The target is a HEPN domain-containing protein.

Target sequence: MNPSQQAILKKAVRSWRAAQTLYDEGFSDFAASRAYYSMFYVAEAFLEEDQMSFSGHAAVISAFGRDFAKPKRVPPHFHRYLLNAQDKRNRGDYGFYDEITPTQAKELIDQAEEFLQLAQSLIGNLSDET

Starting binder: SPFMTAKERFLERRRKFAEKAVKRLRRAVKKALATGLKKAAEALLLDIRDGLAEQPPEVAKLFDEDVREVEEAIAAN

The two are predicted to dock like this:
């Protein structure tokens, strides 16, 4: 794991913890947003394996699908997790008047944990410390 | 001028979006702090910072004081 991946994965872990805190305290739509960022940062850490970086979220998600999910370097369902998480974050963030339910937020948090476990397996371990 | 450039229209749309998002998040921070949920308020600050980081720098800097005020409110509790 290189220093850039370590920094990115620390953001992913912090976002997952923040999602859990927000979920526990009844802020489910904001918890869903934090779960999305956790998965997004893991996808960035995978792209850093190929020394790639992008300026926008759409480019990161597209490249993760193209370069990792499609060739099965990661299980393809992780790309679907990321796409679904972005969709649910957008609904919560844009005031579409449909709230993210606690059940939906919990599902996203569990998927973010799966993403972190995947990164631990394929990239390396990360401690809670800097 | 009654005619805005494409860049000016884009930045104005992003400014309005960011303003709405920051207001919503600040309301949630106020609610969290009012009920003693300091850790939730800290987590909501991450949403404010990351949401602004997705915006053009010209837009994001317009909310620097909002971020500082949230940080100060959290520290005071």

Every structure and effect on binding below is a computed prediction, plausible perhaps, but not measured.

Trial 1. Each trial edits the reference, the best design so far, here the starting binder. Would A32R/A43L disrupt binding, given that binder Ala32 touches target Phe27, and binder Ala43 touches target Ala18 and Leu22?

Result: Yes, predicted binding is severely disrupted. The binder finds no reliable placement, so new contacts cannot be read. Either larger side chain may crowd the interface.

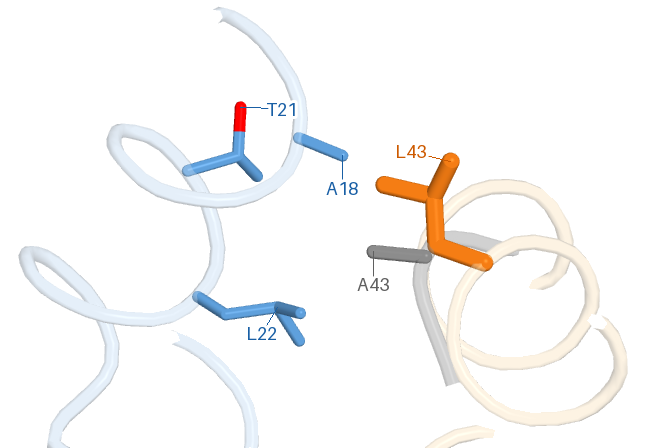
A43L near target Ala18, Thr21 and Leu22, with the old side chain gray, the new one orange and target residues blue. These views use one predicted model apiece and draw its polar contacts as dashes; a bond that most other predictions lack is treated as absent in the text.

Trial 2. Would one anticipate weaker predicted binding from A32Y alone, which replaces the alanine resting on target Phe27?

Result: Yes, far weaker binding is predicted. The tyrosine still meets Phe27, but its ring probably fits poorly where a methyl group sufficed.

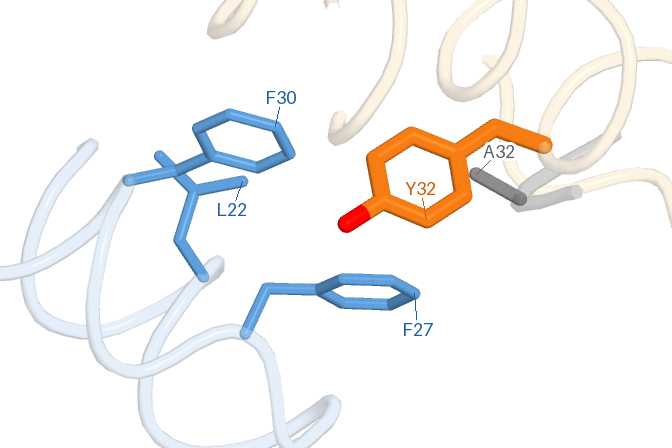
A32Y with target Leu22, Phe27 and Phe30.

Trial 3. Binder Lys20 has no stable partner, while Ala28 lies against target Phe27 and Phe30. Is K20H/A28L bad news for binding?

Result: Yes, predicted binding suffers greatly. Binder His20 stays unengaged and Leu28 touches both rings, but Ala40 loses target Phe27. Leucine may wedge the surfaces apart, though its effect is not isolated.

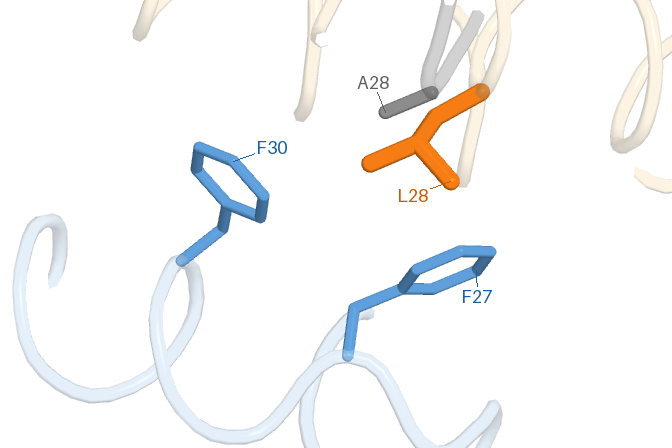
A28L with target Phe27 and Phe30.

Trial 4. Binder Arg24 forms a salt bridge with target Asp29 and touches Phe30; binder Leu37 meets target Glu25. Does the R24D/L37E variant hold on more tightly?

Result: Seemingly not; its modelled grip stays similar. Binder Asp24 only grazes target Phe30, and binder Glu37 sits beside the like-charged target Glu25. The lost bridge therefore looks dispensable.

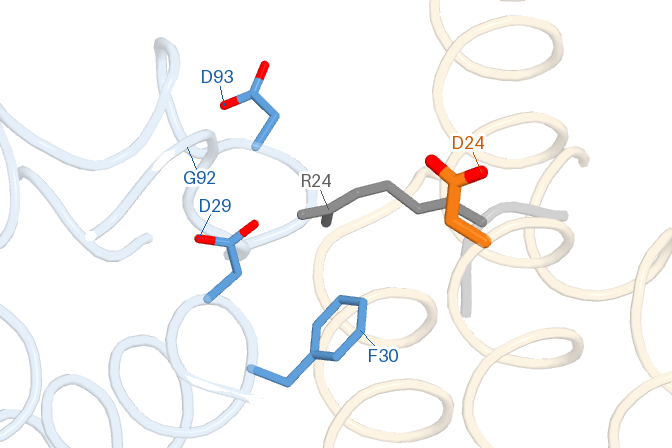
R24D with target Asp29, Phe30, Gly92 and Asp93.

Trial 5. Would R24T/E54Y disrupt binding? Besides the bridging Arg24, it replaces binder Glu54, which hydrogen-bonds to target Tyr37, touches His57 and pairs with Arg89.

Result: Yes, computed binding falls sharply. Binder Thr24 retains only target Phe30, while binder Tyr54 lies against target Phe40 and His57 without the polar bonds. Since losing Arg24 is tolerated in trial 4, E54Y is the likelier cause.

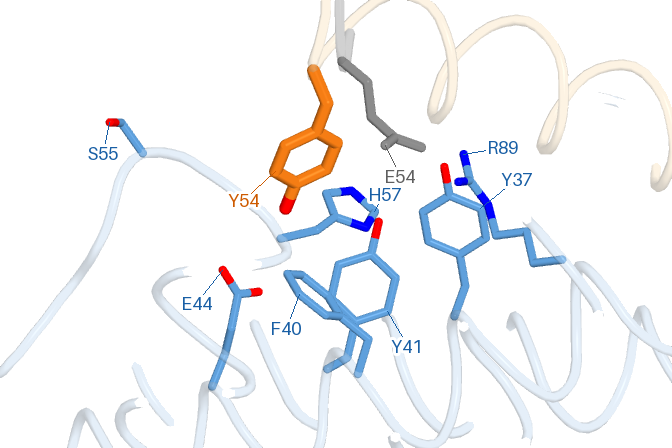
E54Y with target Tyr37, Phe40, His57 and Arg89.

Trial 6. Binder Leu44 nestles against target Leu22 and Phe30, the ring that binder Arg24 also touches. Would R24Y/L44F be expected to bind less well?

Result: Yes, much weaker binding is expected. No dependable complex emerges to explain it, though the added rings may overfill the space around target Phe30.

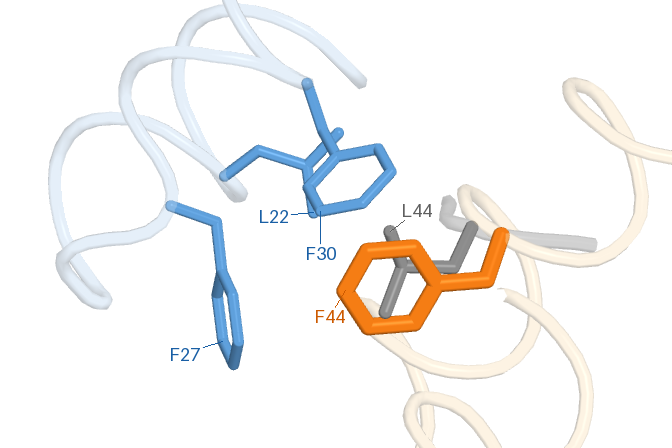
L44F with target Leu22, Phe27 and Phe30.

Trial 7. Is R24Y/L46K bad news? It removes the bridge to target Asp29 and replaces binder Leu46, which rests on target Arg14 and Arg34.

Result: Yes, predicted binding suffers badly, again without a trustworthy placement. Lysine could be repelled by the arginines, but both unplaced tyrosine variants share R24Y, so either edit may be responsible.

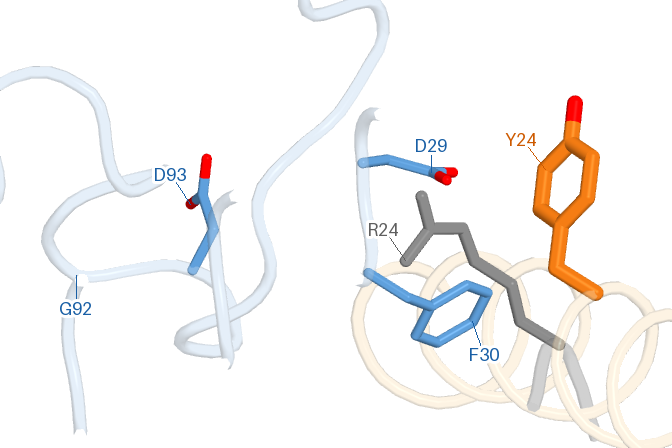
R24Y with target Asp29, Phe30, Gly92 and Asp93.

Trial 8. Does the binder hold on more tightly with L44M, which changes only the leucine against target Leu22 and Phe30?

Result: Seemingly not; the predicted grip is similar, and the reference stands. Methionine keeps both contacts and adds target Phe27. Its flexible, nonpolar chain presumably adapts to the same space.

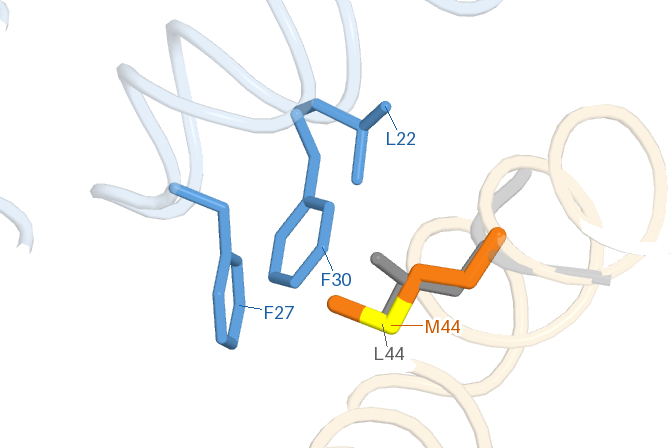
L44M with target Leu22, Phe27 and Phe30.

Trial 9. Binder Asp50 pairs with target Arg34, touches Tyr37 and hydrogen-bonds to Tyr41, while binder Lys20 is unengaged. Would K20Y/D50F disrupt binding?

Result: Yes, modelled binding is heavily disrupted. The new tyrosine reaches target Phe96, and the phenylalanine leans on target Arg14 and Arg34 without aspartate's polar bonds. Binder Asp47 and Glu54 also lose hydrogen bonds, suggesting that the wider polar network is disturbed.

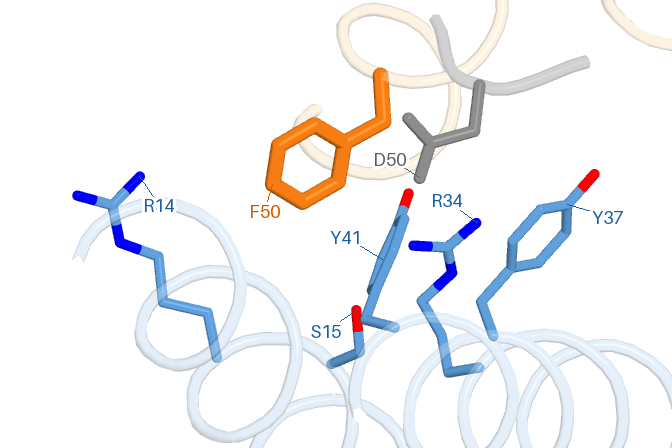
D50F with target Arg14, Arg34, Tyr37 and Tyr41.

Trial 10. Binder Phe17 touches target Tyr94, and binder Leu37 touches target Glu25. Would one anticipate weaker predicted binding from F17S/L37R?

Result: No, comparable binding is expected. The serine hydrogen-bonds to target Asp93, and the arginine forms a salt bridge with Glu25. These bonds may merely offset lost nonpolar packing, and neither edit is kept.

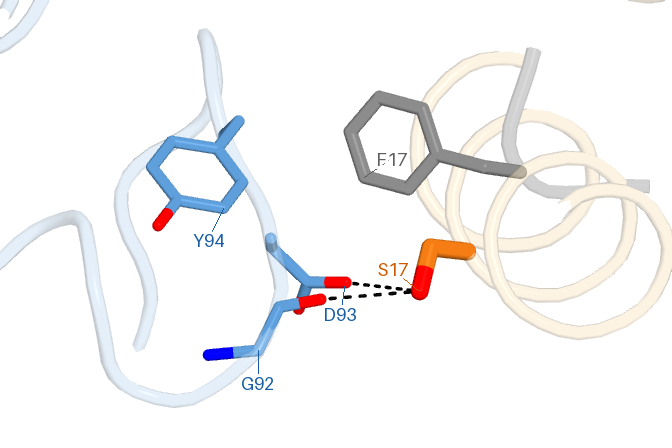
F17S with target Gly92, Asp93 and Tyr94.

Trial 11. Is K7E/A28L bad news, given that binder Lys7 makes no lasting contact and Ala28 meets target Phe27 and Phe30?

Result: Yes, predicted binding drops steeply. Binder Glu7 stays unengaged and Leu28 keeps both rings, but Asp50 loses its hydrogen bond to target Tyr41. Together with trial 3, this suggests leucine is too bulky here.

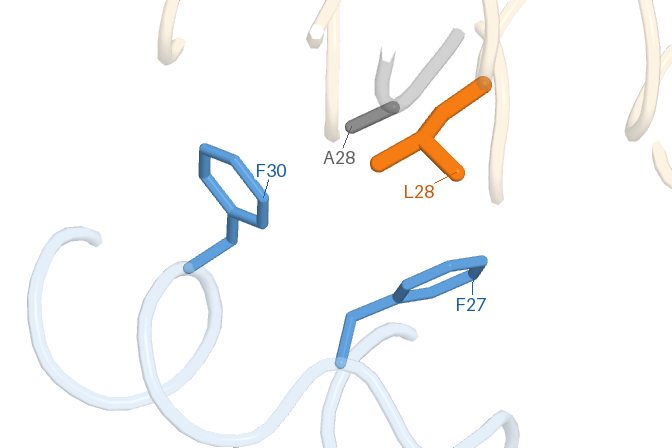
A28L with target Phe27 and Phe30.

Trial 12. Does L44I, which only reshapes the side chain against target Leu22 and Phe30, give a tighter hold?

Result: Seemingly not; the modelled grip loosens greatly. Isoleucine touches target Leu22 and Phe27 but loses Phe30, and binder Asp47 no longer lies against target Arg34. Branching next to the backbone probably prevents the fit that leucine and methionine achieve.

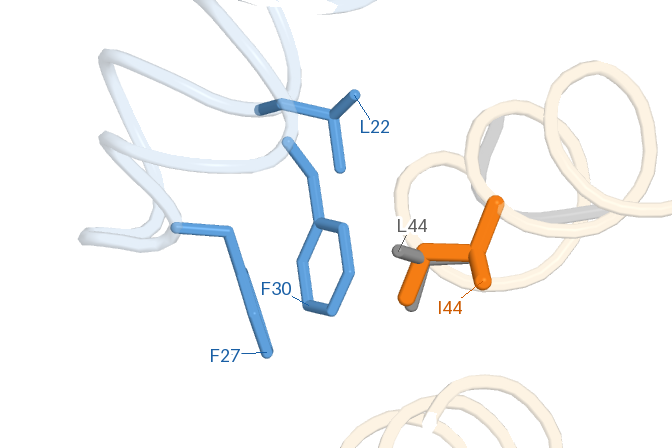
L44I with target Leu22, Phe27 and Phe30.

Trial 13. Binder Ala6 has no regular target partner, and Phe17 rests on target Tyr94. Would A6P/F17I disrupt binding?

Result: No, it enhances predicted binding and becomes the reference. Binder Ile17 touches target Asp93 and Tyr94, binder Arg24 gains a bridge to target Asp98, and the proline stays unengaged. The smaller nonpolar side chain may suit this target loop, though proline could contribute by altering the start of the binder's first helix.

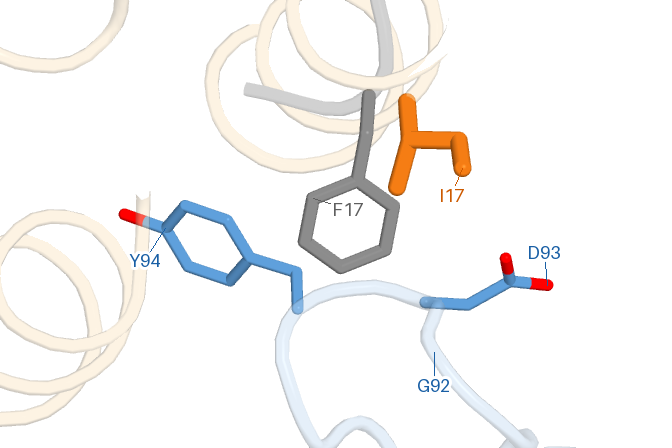
F17I with target Gly92, Asp93 and Tyr94.

Trial 14. Binder Gln55, in a loop, touches target Tyr94, while binder Asp64, in the third helix, is unengaged. Would Q55D/D64N be expected to bind less well?

Result: No; better binding is predicted, and both edits join the reference. The aspartate only brushes target Arg91, and the asparagine has no partner. Binder Arg13 and Lys20 gain hydrogen bonds to the target backbone at Asp93 and Gly95, while contacts with target Phe96 and Asp98 lapse. The benefit may be indirect, and neither edit can be singled out.

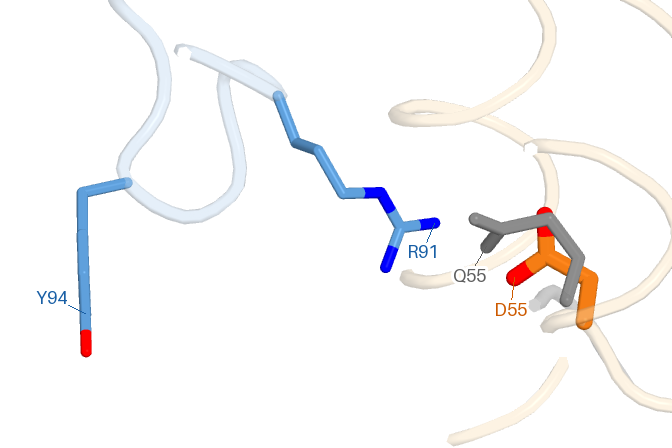
Q55D with target Arg91 and Tyr94.

Trial 15. Is L25G bad news, since it removes a side chain resting on target Phe30?

Result: No, good news: predicted binding rises, and the edit is kept. Glycine scarcely reaches Phe30, but binder Asp47 and Asp50 now press against target Arg34, and binder Glu54 against target Tyr37. Less bulk on the first helix may let the second settle closer.

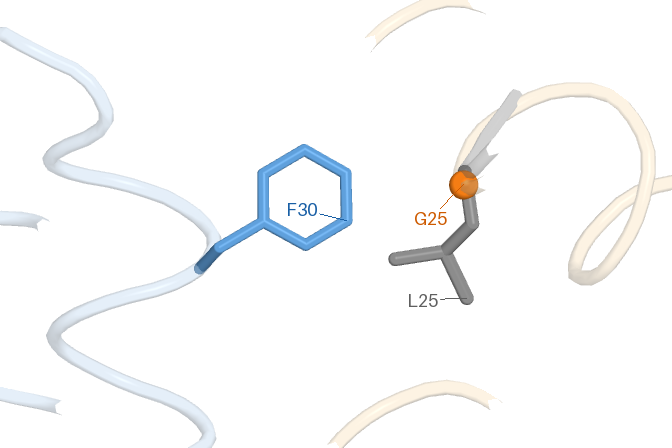
L25G with target Phe30.

Trial 16. Binder Arg14 pairs with target Asp93 but lies near the like-charged target Arg91. Does the R14H variant hold on more tightly?

Result: Seemingly not; its computed grip stays similar, and the edit is dropped. Histidine makes no lasting contact, while binder Arg13 takes over the bridge to Asp93, which may compensate.

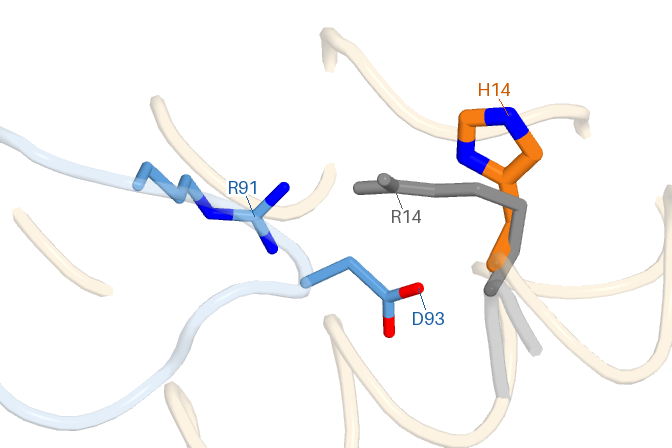
R14H with target Arg91 and Asp93.

Trial 17. Would A32L/L46F disrupt binding, replacing the alanine on target Phe27 and the leucine on target Arg14 and Arg34?

Result: Yes, a large loss is predicted. Binder Leu32 touches target Glu25 and Phe27, binder Phe46 hardly reaches target Arg34, and bonds to target Asp93 and Tyr97 disappear. Added bulk at either position may shift the binder.

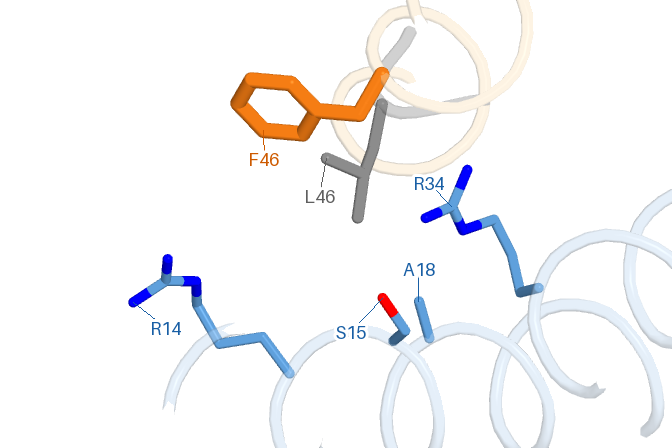
L46F with target Arg14, Ser15, Ala18 and Arg34.

Trial 18. Binder Ala28 faces target Phe27 and Phe30, and binder Ala43 faces target Ala18 and Leu22. Would one anticipate weaker predicted binding from A28V/A43F?

Result: Yes, weaker binding is predicted. Both positions keep their partners and the phenylalanine adds target Thr21, yet binder Leu44 loses target Phe27 and binder Asp50 loses target Tyr41. The larger side chains probably displace more useful contacts.

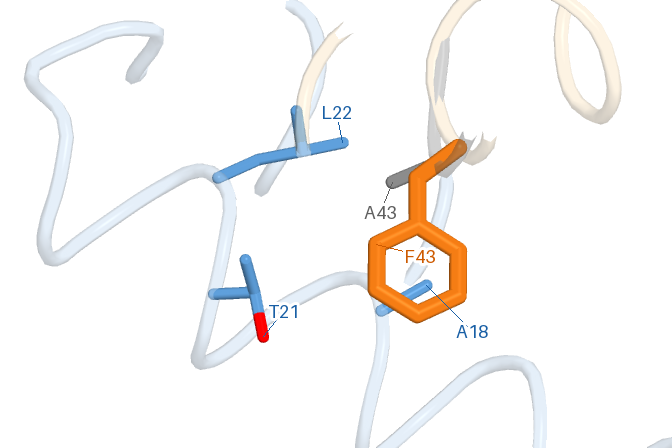
A43F with target Ala18, Thr21 and Leu22.

Trial 19. Binder Lys20 now skims target Gly95 and Tyr97, while binder Asp50 engages target Arg34, Tyr37 and Tyr41. Is K20R/D50S bad news?

Result: No, the prediction is neutral, and the reference stands. Serine hydrogen-bonds to Arg34 and still touches Tyr37, while the new arginine bonds to the backbone of target Gly92. A small polar residue may suffice at position 50, or the arginine may mask a loss.

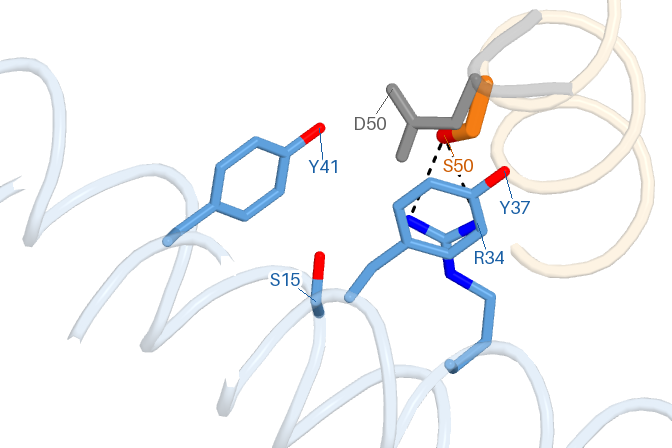
D50S with target Ser15, Arg34, Tyr37 and Tyr41.

The best design overall carries A6P/F17I/L25G/Q55D/D64N and is predicted to bind far better than the starting binder, with a confidently modelled interface.

Final binder: SPFMTPKERFLERRRKIAEKAVKRGRRAVKKALATGLKKAAEALLLDIRDGLAEDPPEVAKLFNEDVREVEEAIAAN

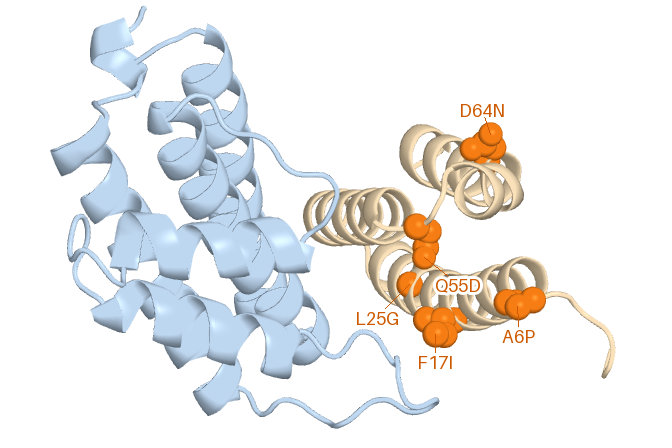
The final complex, with the target pale blue, the binder pale orange and side chains changed from the start as orange spheres.

The predictions favor a close nonpolar fit against target Ala18, Leu22, Phe27 and Phe30. On the binder, that means alanine at 28, 32 and 43, glycine over leucine at 25, and leucine or methionine at 44. Beside this patch they favor keeping binder Leu46 against the target's arginines, and binder Asp47, Asp50 and Glu54 bonded to target Ser33, Arg34, Tyr37, Tyr41 and Arg89, although serine at 50 is tolerated alongside K20R. Near the target loop around Asp93, the binder accepts more variety, with Ile17 in the favored design.

The clearest things to avoid are tyrosine at 32 and isoleucine at 44, each predicted to be very costly alone. Paired edits also argue against enlarging 28 or 43, replacing Leu46 with lysine or phenylalanine, and putting aromatic rings at 24, 50 or 54. Here the predictions favor side chains that leave room for the polar network over ones that simply add bulk.